The target is the UBC core domain-containing protein from Emiliania huxleyi.

Target sequence: MRSRLPAEGAILVRHDEVRFDAMKAIIVGTAGTPYANGIFLFDIYFPSEYPSCPLQIFNCTTGGGTVEMNSNLYSDGKVCLSLLGTSGSDGDKEARWNSETSSLVQVLLSIQAFILVPQPLANYPGVEKGTDAFQRRSDAFDQDLWLATVRHAMLAPLRHPPLGFEEAVRTHFGLRRGVLRRQCLEWVRDANDAVQPRLASAVQELFALLDAL

Starting minibinder: MTPEEFLDSPAAKRILSQLRGIRFPGVPPLPPGTPPPVADGAVLRELEIRTERRGDETVYLFTLDFRTPEGRRFRVRIEQTRTEVRMEAEELR

Here is the predicted structure of the unmutated complex.
């Protein structure tokens, strides 16, 4: 059976063939973000008390534990959301898990809407926003993420597709091939001197893999 | 069983209600301790979520692939706007 993965903002969830309490999801990075067209993999587990407690979800797109893609996506895989009770905030109780209304779909959409966003530096605590200094720091942060996205959310899943998502990965990169070429060349063009050589090298590797599809 | 009968089945309704981002009329919440991808032997194998902008509205599009205990496969497509939910089902070969 062919998995269908739309080009923008797509989320694909599959049930684990062996464990009925486990699922895996990929979330495609949205255009206009430093995550654009990257594939972000998550492991999902439903405790026996579910839905009286939240589901558990872990980010797998971590470069083997070396990469933090967002302040809410730790390098050890932890996903911080108020909905899951993992953000550490005593904030709005309506944003927390509600056993009658909260759901897997809501969690996945929240990652997309609140984590894989434009200007993700703004999500870090203590960051003063709305200044020229913030904009320069944000642009630099985005460029580091461009490289991380190409390496860990594009090259890695193309080289080693997550189990059960082999066709979905091939389909996504095949259908998005033209958009990816334009996007990544724009990133290389706009990258600062510190990032550009490494990003250009990673993008050349990506294009070679895209040509081989 | 037809795809429409499957969509109306207790198994499909229980799984859909557990997702809760998809409003399925007349389906009560599952009891505590019920694993979400399985009900009455039916299994939610795959879920695709995407969004489209239509004017000033975000429309949610869900495609759900189910497998019954008998091994039959059904696809449910759901379009959720601000005011409507439309659902249709088909059997996969």
């Amino acid at each position: 059976m062919r998995s269908r993965l739309p080009a923008e903002g797509a989320i694909l969830v599959r049930h684990d063939e062996v464990r009925f309490d486990a699922m895996k999801a990929i979330i495609v990075g949205t255009a206009g973000t430093p995550y654009a067209n990257g594939i972000f993999l998550f492991d999902i587990y439903f405790p026996s008390e579910y839905p009286s407690c939240p589901l558990q979800i872990f980010n797998c797109t971590t470069g083997g534990g070396t990469v933090e893609m967002n302040s809410n996506l730790y390098s050890d895989g932890k996903v911080c959301l108020s909905l899951l009770g993992t953000s550490g905030s005593d904030g709005d109780k309506e944003a927390r898990w509600n056993s009658e209304t909260s759901s897997l779909v809501q969690v996945l959409l929240s990652i997309q809407a609140f984590i894989l966003v434009p200007q993700p530096l703004a999500n870090y605590p203590g960051v003063e926003k709305g200044t020229d200094a913030f904009q320069r720091r944000s642009d630099a942060f985005d460029q580091d993420l461009w490289l991380a996205t190409v390496r860990h959310a594009m090259l890695a899943p193309l080289r080693h597709p997550p189990l059960g998502f082999e066709e979905a990965v091939r389909t996504h990169f095949g259908l998005r091939r033209g958009v990816l070429r334009r996007q990544c060349l724009e990133w290389v063009r706009d990258a600062n001197d510190a990032v550009q050589p490494r990003l250009a090298s990673a993008v050349q590797e990506l294009f070679a893999l895209l040509d081989a599809l | 069983m037809t795809p429409e009968e499957f969509l109306d089945s207790p198994a499909a309704k229980r799984i859909l209600s557990q997702l809760r981002g998809i409003r399925f009329p007349g389906v009560p919440p599952l009891p505590p301790g019920t694993p979400p991808p399985v009900a009455d032997g039916a299994v939610l194998r795959e879920l695709e979520i995407r969004t489209e902008r239509r004017g000033d509205e975000t429309v949610y599009l869900f495609t759900l692939d189910f497998r019954t205990p008998e091994g039959r496969r059904f696809r449910v497509r759901i379009e959720q706007t601000r005011t409507e939910v439309r659902m249709e089902a088909e059997e996969l070969r």

All structures and outcomes here are computed predictions, with no binding measured.

## Design 1: T34I/P35R/L47Y

In the binder's loop, T34 grazes target Y50 and P35 rests on target F20, while L47 in strand 1 pairs backbones with target V13 and packs against it. What does T34I/P35R/L47Y do?

Prediction: It ranks lower than the start, which remains the incumbent. No reliable pose emerges, and no mutation can be blamed individually.

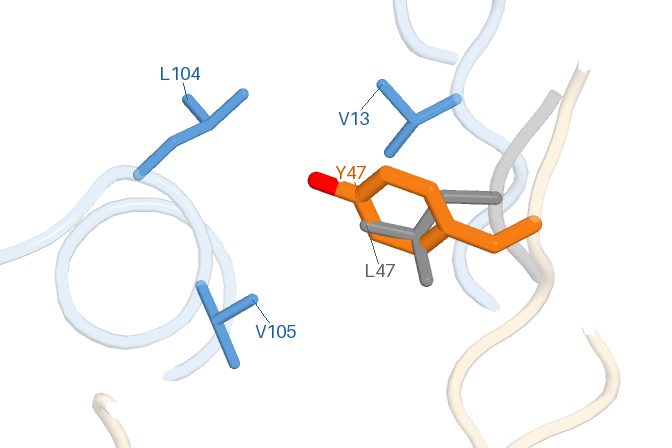
L47Y near target V13, L104 and V105, with the old side chain gray, the new orange and target residues blue. Here and below, any dashes link polar atoms that lie close in one sampled model; some don't hold up in repeat predictions, and the text doesn't count them.

## Design 2: P32R/T34V

Binder loop residue P32 brushes target Y50, P51 and S52, and T34 brushes target Y50. How does P32R/T34V fare?

Prediction: It ranks higher and becomes the incumbent. R32 only grazes target S48, V34 has no lasting contact, and binder R20 loses its hydrogen bond to target S99. These contacts do not explain the gain.

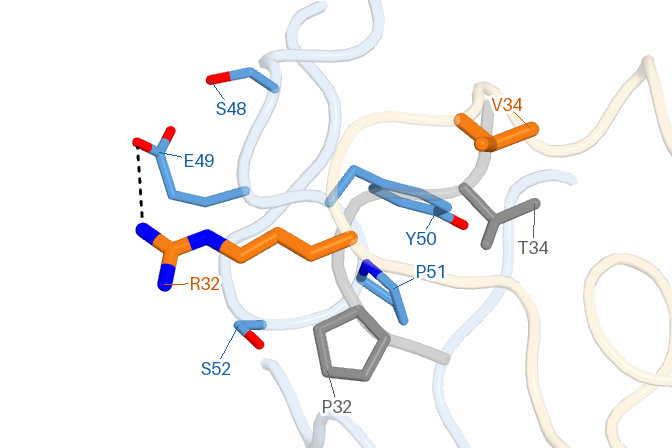
P32R/T34V beside target residues S48 through S52.

## Design 3: R23L/V38I

In the binder's loop, R23 packs against target E100 and hydrogen-bonds to its backbone, while V38 skims target H15 and F20. What follows from R23L/V38I?

Prediction: Predicted affinity falls sharply, and the incumbent stays. The pose shifts, L23 grazes target V105, I38 disengages, and binder P36 leaves target F46 and Y50. Losing arginine's hydrogen bond may unsettle the loop, though V38I could contribute.

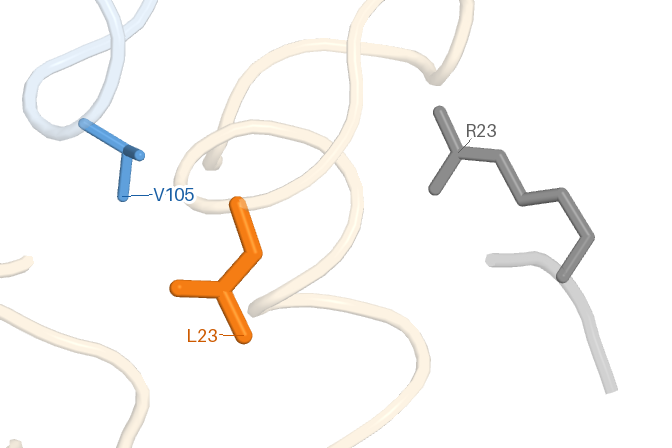
R23L near target V105, with the old binder laid onto the new pose.

## Design 4: G21E/I49V

Binder loop residue G21 lightly touches target T101. In strand 1, I49 pairs backbones with target I11 and packs against target I11 and V105. What is the effect of G21E/I49V?

Prediction: The predicted effect is strongly negative, so both are dropped. The binder cannot be placed confidently. Valine may underfill the hydrophobic site, or the loop may need glycine's flexibility.

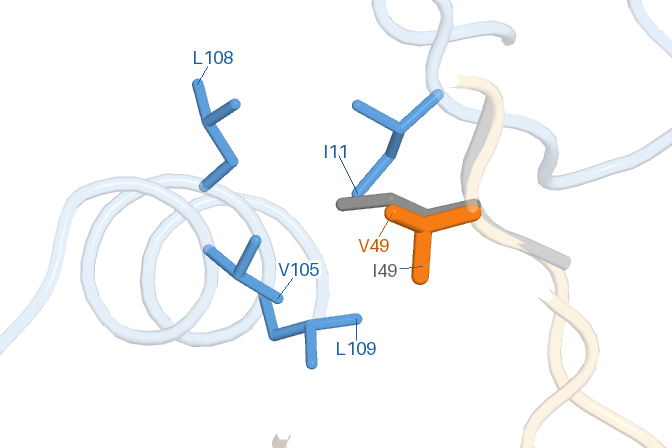
I49V among target I11, V105, L108 and L109.

## Design 5: P37L

Binder loop residue P37 lies against target H15, M23 and F46. Does P37L change the ranking?

Prediction: It ranks about level, and the incumbent stays. L37 packs only against target M23, while binder L19 gains packing on target V105, so losses and gains may cancel.

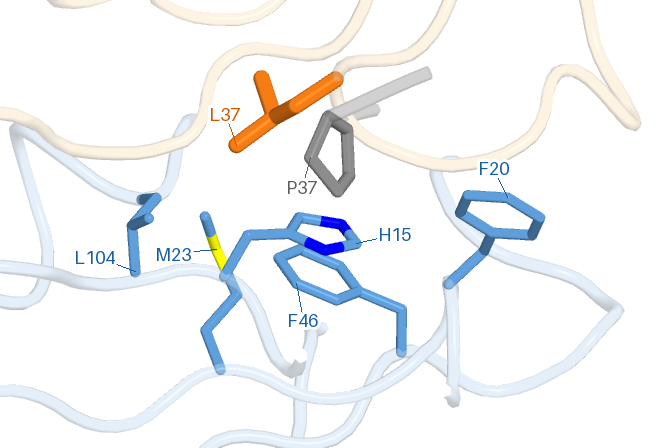
P37L with target H15, F20, M23, F46 and L104.

## Design 6: L47K

Binder L47 meets the target strand at V13 through backbone hydrogen bonding and packing. What happens with L47K?

Prediction: This mutation is expected to hurt badly and is discarded. No dependable pose results. Lysine could make the same backbone bond, so the likely problem is placing a charge against a hydrophobic surface.

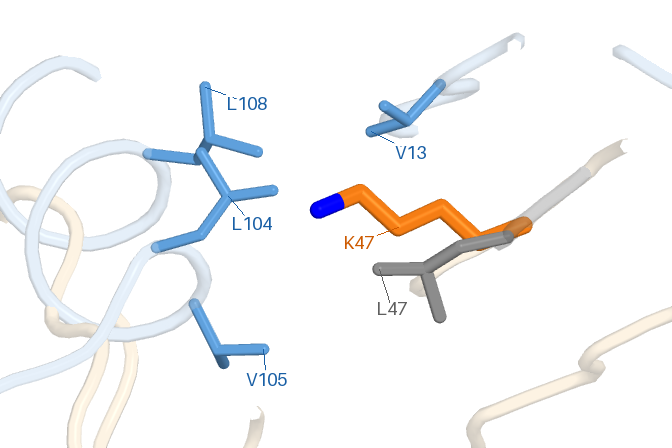
L47K laid onto the earlier pose, near target V13, L104, V105 and L108.

## Design 7: E4K/A12Y/P37Y

Binder E4 and A12, in helices 1 and 2, make no consistent target contact, whereas P37 rests on target H15, M23 and F46. Where does E4K/A12Y/P37Y rank?

Prediction: It ranks higher, and all three mutations carry forward. K4 and Y12 stay off the interface. Y37 packs against target H15 and M23 and hydrogen-bonds to the backbone of target F20. Its ring and hydroxyl plausibly supply the gain, although P37Y is not tested alone.

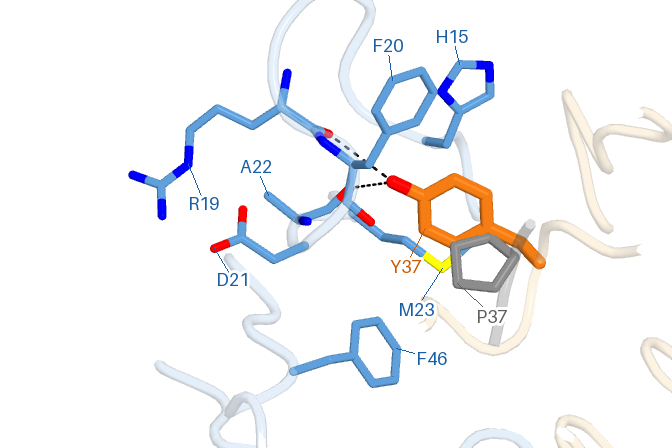
P37Y beside target H15, F20, M23 and F46.

## Design 8: R32K/E48T/I49T

Binder R32 now hydrogen-bonds to target S52. In strand 1, E48 leans on target L12, and I49 on target I11 and V105. How does R32K/E48T/I49T compare?

Prediction: It ranks far lower, leaving the incumbent in place. K32 keeps the hydrogen bond, but T48 only skims target I11 and L12. T49 retains its contacts with target I11 while losing target V105. Reduced packing by the shorter threonines is a likely cause.

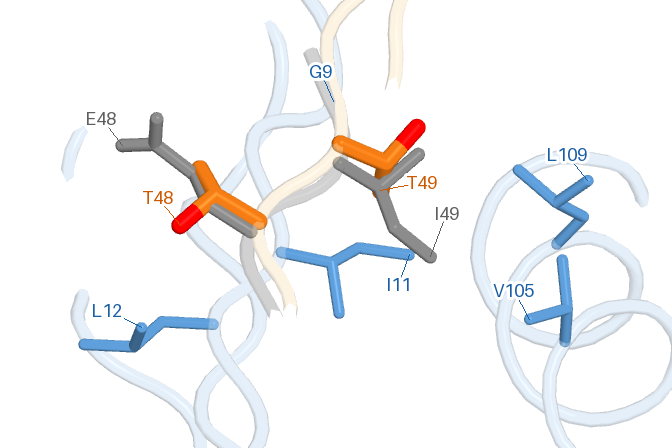
E48T/I49T near target I11, L12, V105 and L109.

## Design 9: Y37P/R45L/E46D

Binder Y37 engages target H15, F20 and M23. In strand 1, R45 hydrogen-bonds to target H15 and forms a salt bridge with target E17, while E46 bridges to target R14. What comes of Y37P/R45L/E46D?

Prediction: Modelled affinity falls steeply, and none is kept. The pose is uncertain. Proline lacks tyrosine's hydroxyl, leucine lacks charge and aspartate has less reach than glutamate, so any could contribute.

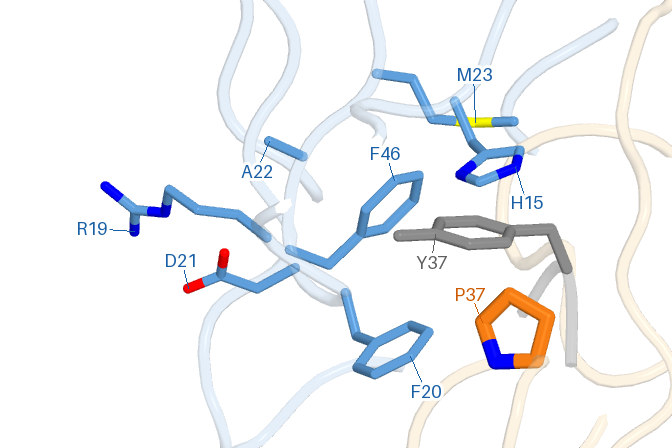
Y37P laid onto the earlier pose, near target H15, F20, M23 and F46.

## Design 10: G21R/Y37P/I49L

Binder G21 skims target E100, T101 and S103, Y37 contacts target H15, F20 and M23, and I49 sits against target I11 and V105. What does G21R/Y37P/I49L bring?

Prediction: The incumbent stays, as this design ranks far lower. It has no trustworthy pose. Leucine's different branching might fit poorly, but the two loop mutations are also suspects.

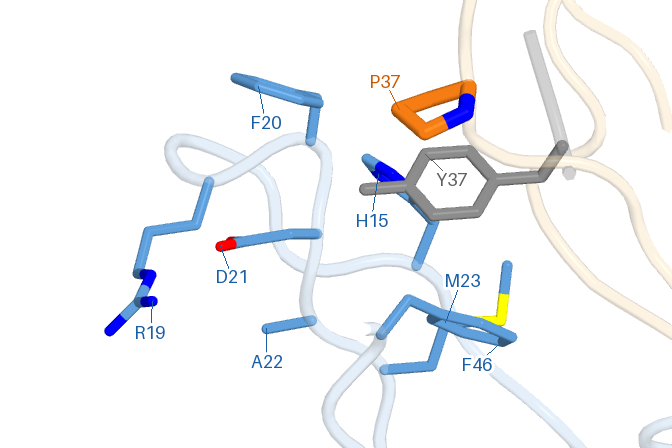
Y37P with target H15, F20, M23 and F46.

## Design 11: R45E

Binder R45, in strand 1, packs and hydrogen-bonds with target H15 and makes a salt bridge to target E17. What does reversing its charge with R45E do?

Prediction: Predicted affinity rises, making this the incumbent. E45 gives up those bonds and merely brushes target V13, R14 and H15, so the contacts do not explain the result. A negative charge may suit the neighbourhood of positively charged target R14.

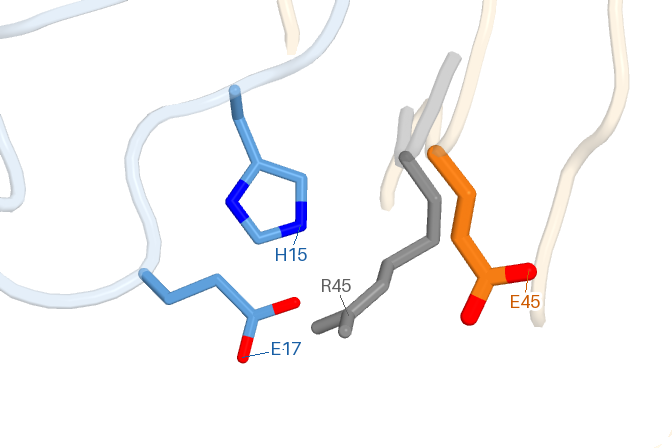
R45E beside target H15 and E17.

## Design 12: Q18H/Y37N

Binder Q18, in helix 2, grazes target Y50, P51 and S103. Y37 packs against target H15, F20 and M23 and bonds to the F20 backbone. How does Q18H/Y37N fare?

Prediction: The pair is expected to hurt greatly and is dropped. H18 grazes target S103. N37 hydrogen-bonds to target H15 and keeps target M23 but loses target F20. A small amide probably cannot replace the ring, though Q18H may share responsibility.

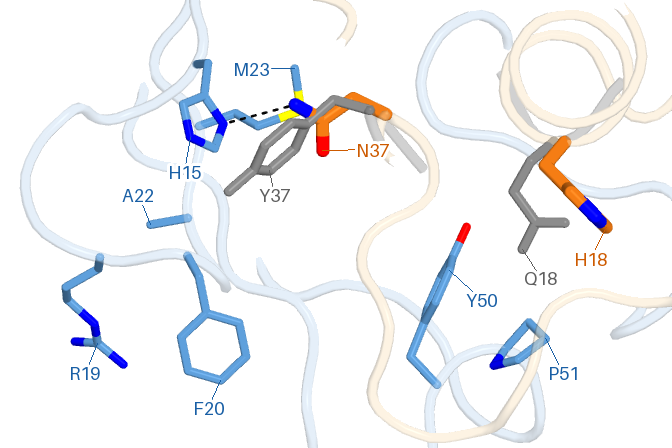
Q18H/Y37N with target H15, F20, M23, Y50 and P51.

## Design 13: G33V/F62V/R75L

Binder loop residue G33 makes backbone hydrogen bonds with target S48 and Y50. F62, in strand 2, rests on target V105, and R75, in strand 3, skims target M1. What results from G33V/F62V/R75L?

Prediction: It ranks far lower, and the incumbent holds. None of the new residues contacts the target steadily. Valine may prevent the backbone shape glycine allows at 33 and be too short at 62, but these effects are not separated.

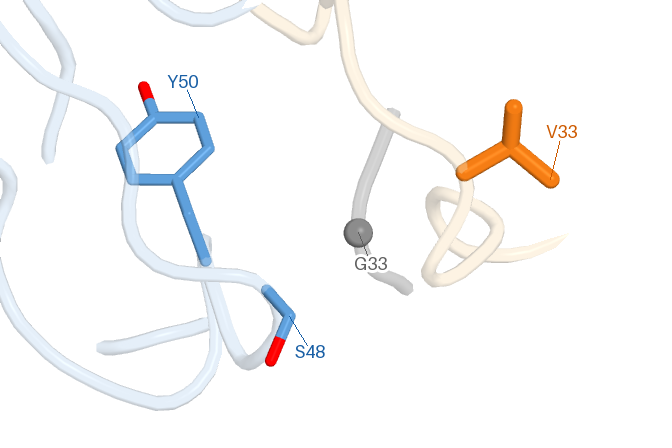
G33V beside target S48 and Y50.

## Design 14: Y12L/R32P/Y37P

Binder Y12 lies off the interface, R32 contacts target E49 and S52, and Y37 meets target H15, F20 and M23. What happens when Y12L/R32P/Y37P restores both prolines?

Prediction: The predicted effect is heavily negative, so nothing carries forward. L12 and P37 lack stable contacts, and P32 rests on target Y50. The pose shifts and binder G33 loses its backbone bonds to the target, suggesting that the replaced loop residues help position it.

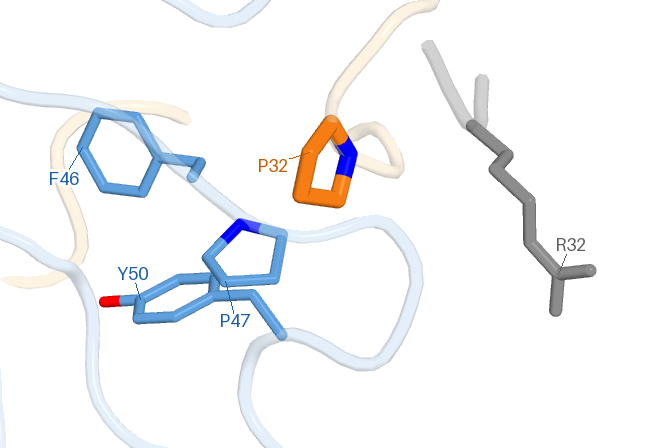
R32P near target F46, P47 and Y50, with the old binder laid onto the new pose.

## Design 15: E45L

Binder E45, in strand 1, lightly touches target V13, R14 and H15. Where does E45L rank?

Prediction: It ranks lower, so glutamate stays. L45 makes the same light contacts, while binder P35 loses target F46 and binder R50 moves from target A7 to P6. Glutamate outranks both arginine and leucine here, consistent with a preference for negative charge.

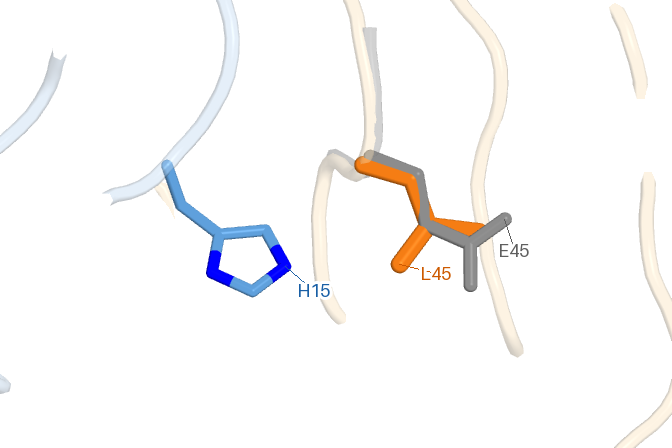
E45L beside target H15.

## What the predictions favor

Design 11 is the overall best, carrying E4K/A12Y/P32R/T34V/P37Y/R45E. It ranks far higher than the start, with a confidently predicted interface.

Final sequence: MTPKEFLDSPAYKRILSQLRGIRFPGVPPLPRGVPPYVADGAVLEELEIRTERRGDETVYLFTLDFRTPEGRRFRVRIEQTRTEVRMEAEELR

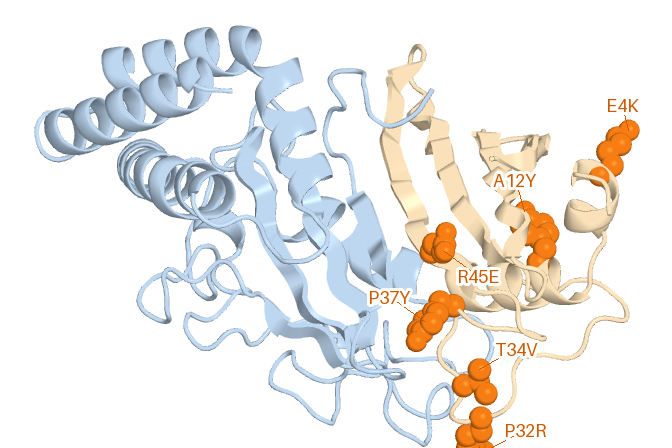
The final complex, with the target pale blue, the binder pale orange and side chains that differ from the start as orange spheres.

The predictions favor a binder strand that pairs with target I11 and V13, using hydrophobic I49 and L47. Binder Y60 and F62 add aromatic packing on target L109 and V105, while the backbone of binder L19 bonds to target S103 and V105. Binder glutamates 46 and 48 cover target L12, with E46 bridging to target R14. Glutamate is also preferred at binder position 45, despite its faint contacts.

In the binder's loop, they favor R32 reaching target E49 and S52, G33 bonding to the target backbone, and P35 and P36 resting on target aromatics F20, F46 and Y50. Binder Y37 supplies both a ring for packing and a hydrogen bond.

The predictions argue against lysine at binder position 47 and arginine or leucine at 45. Less certainly, because the mutations come in combinations, they discourage replacing binder G21, R23, G33 or Y37, or shortening its side chains at 46, 48, 49 and 62.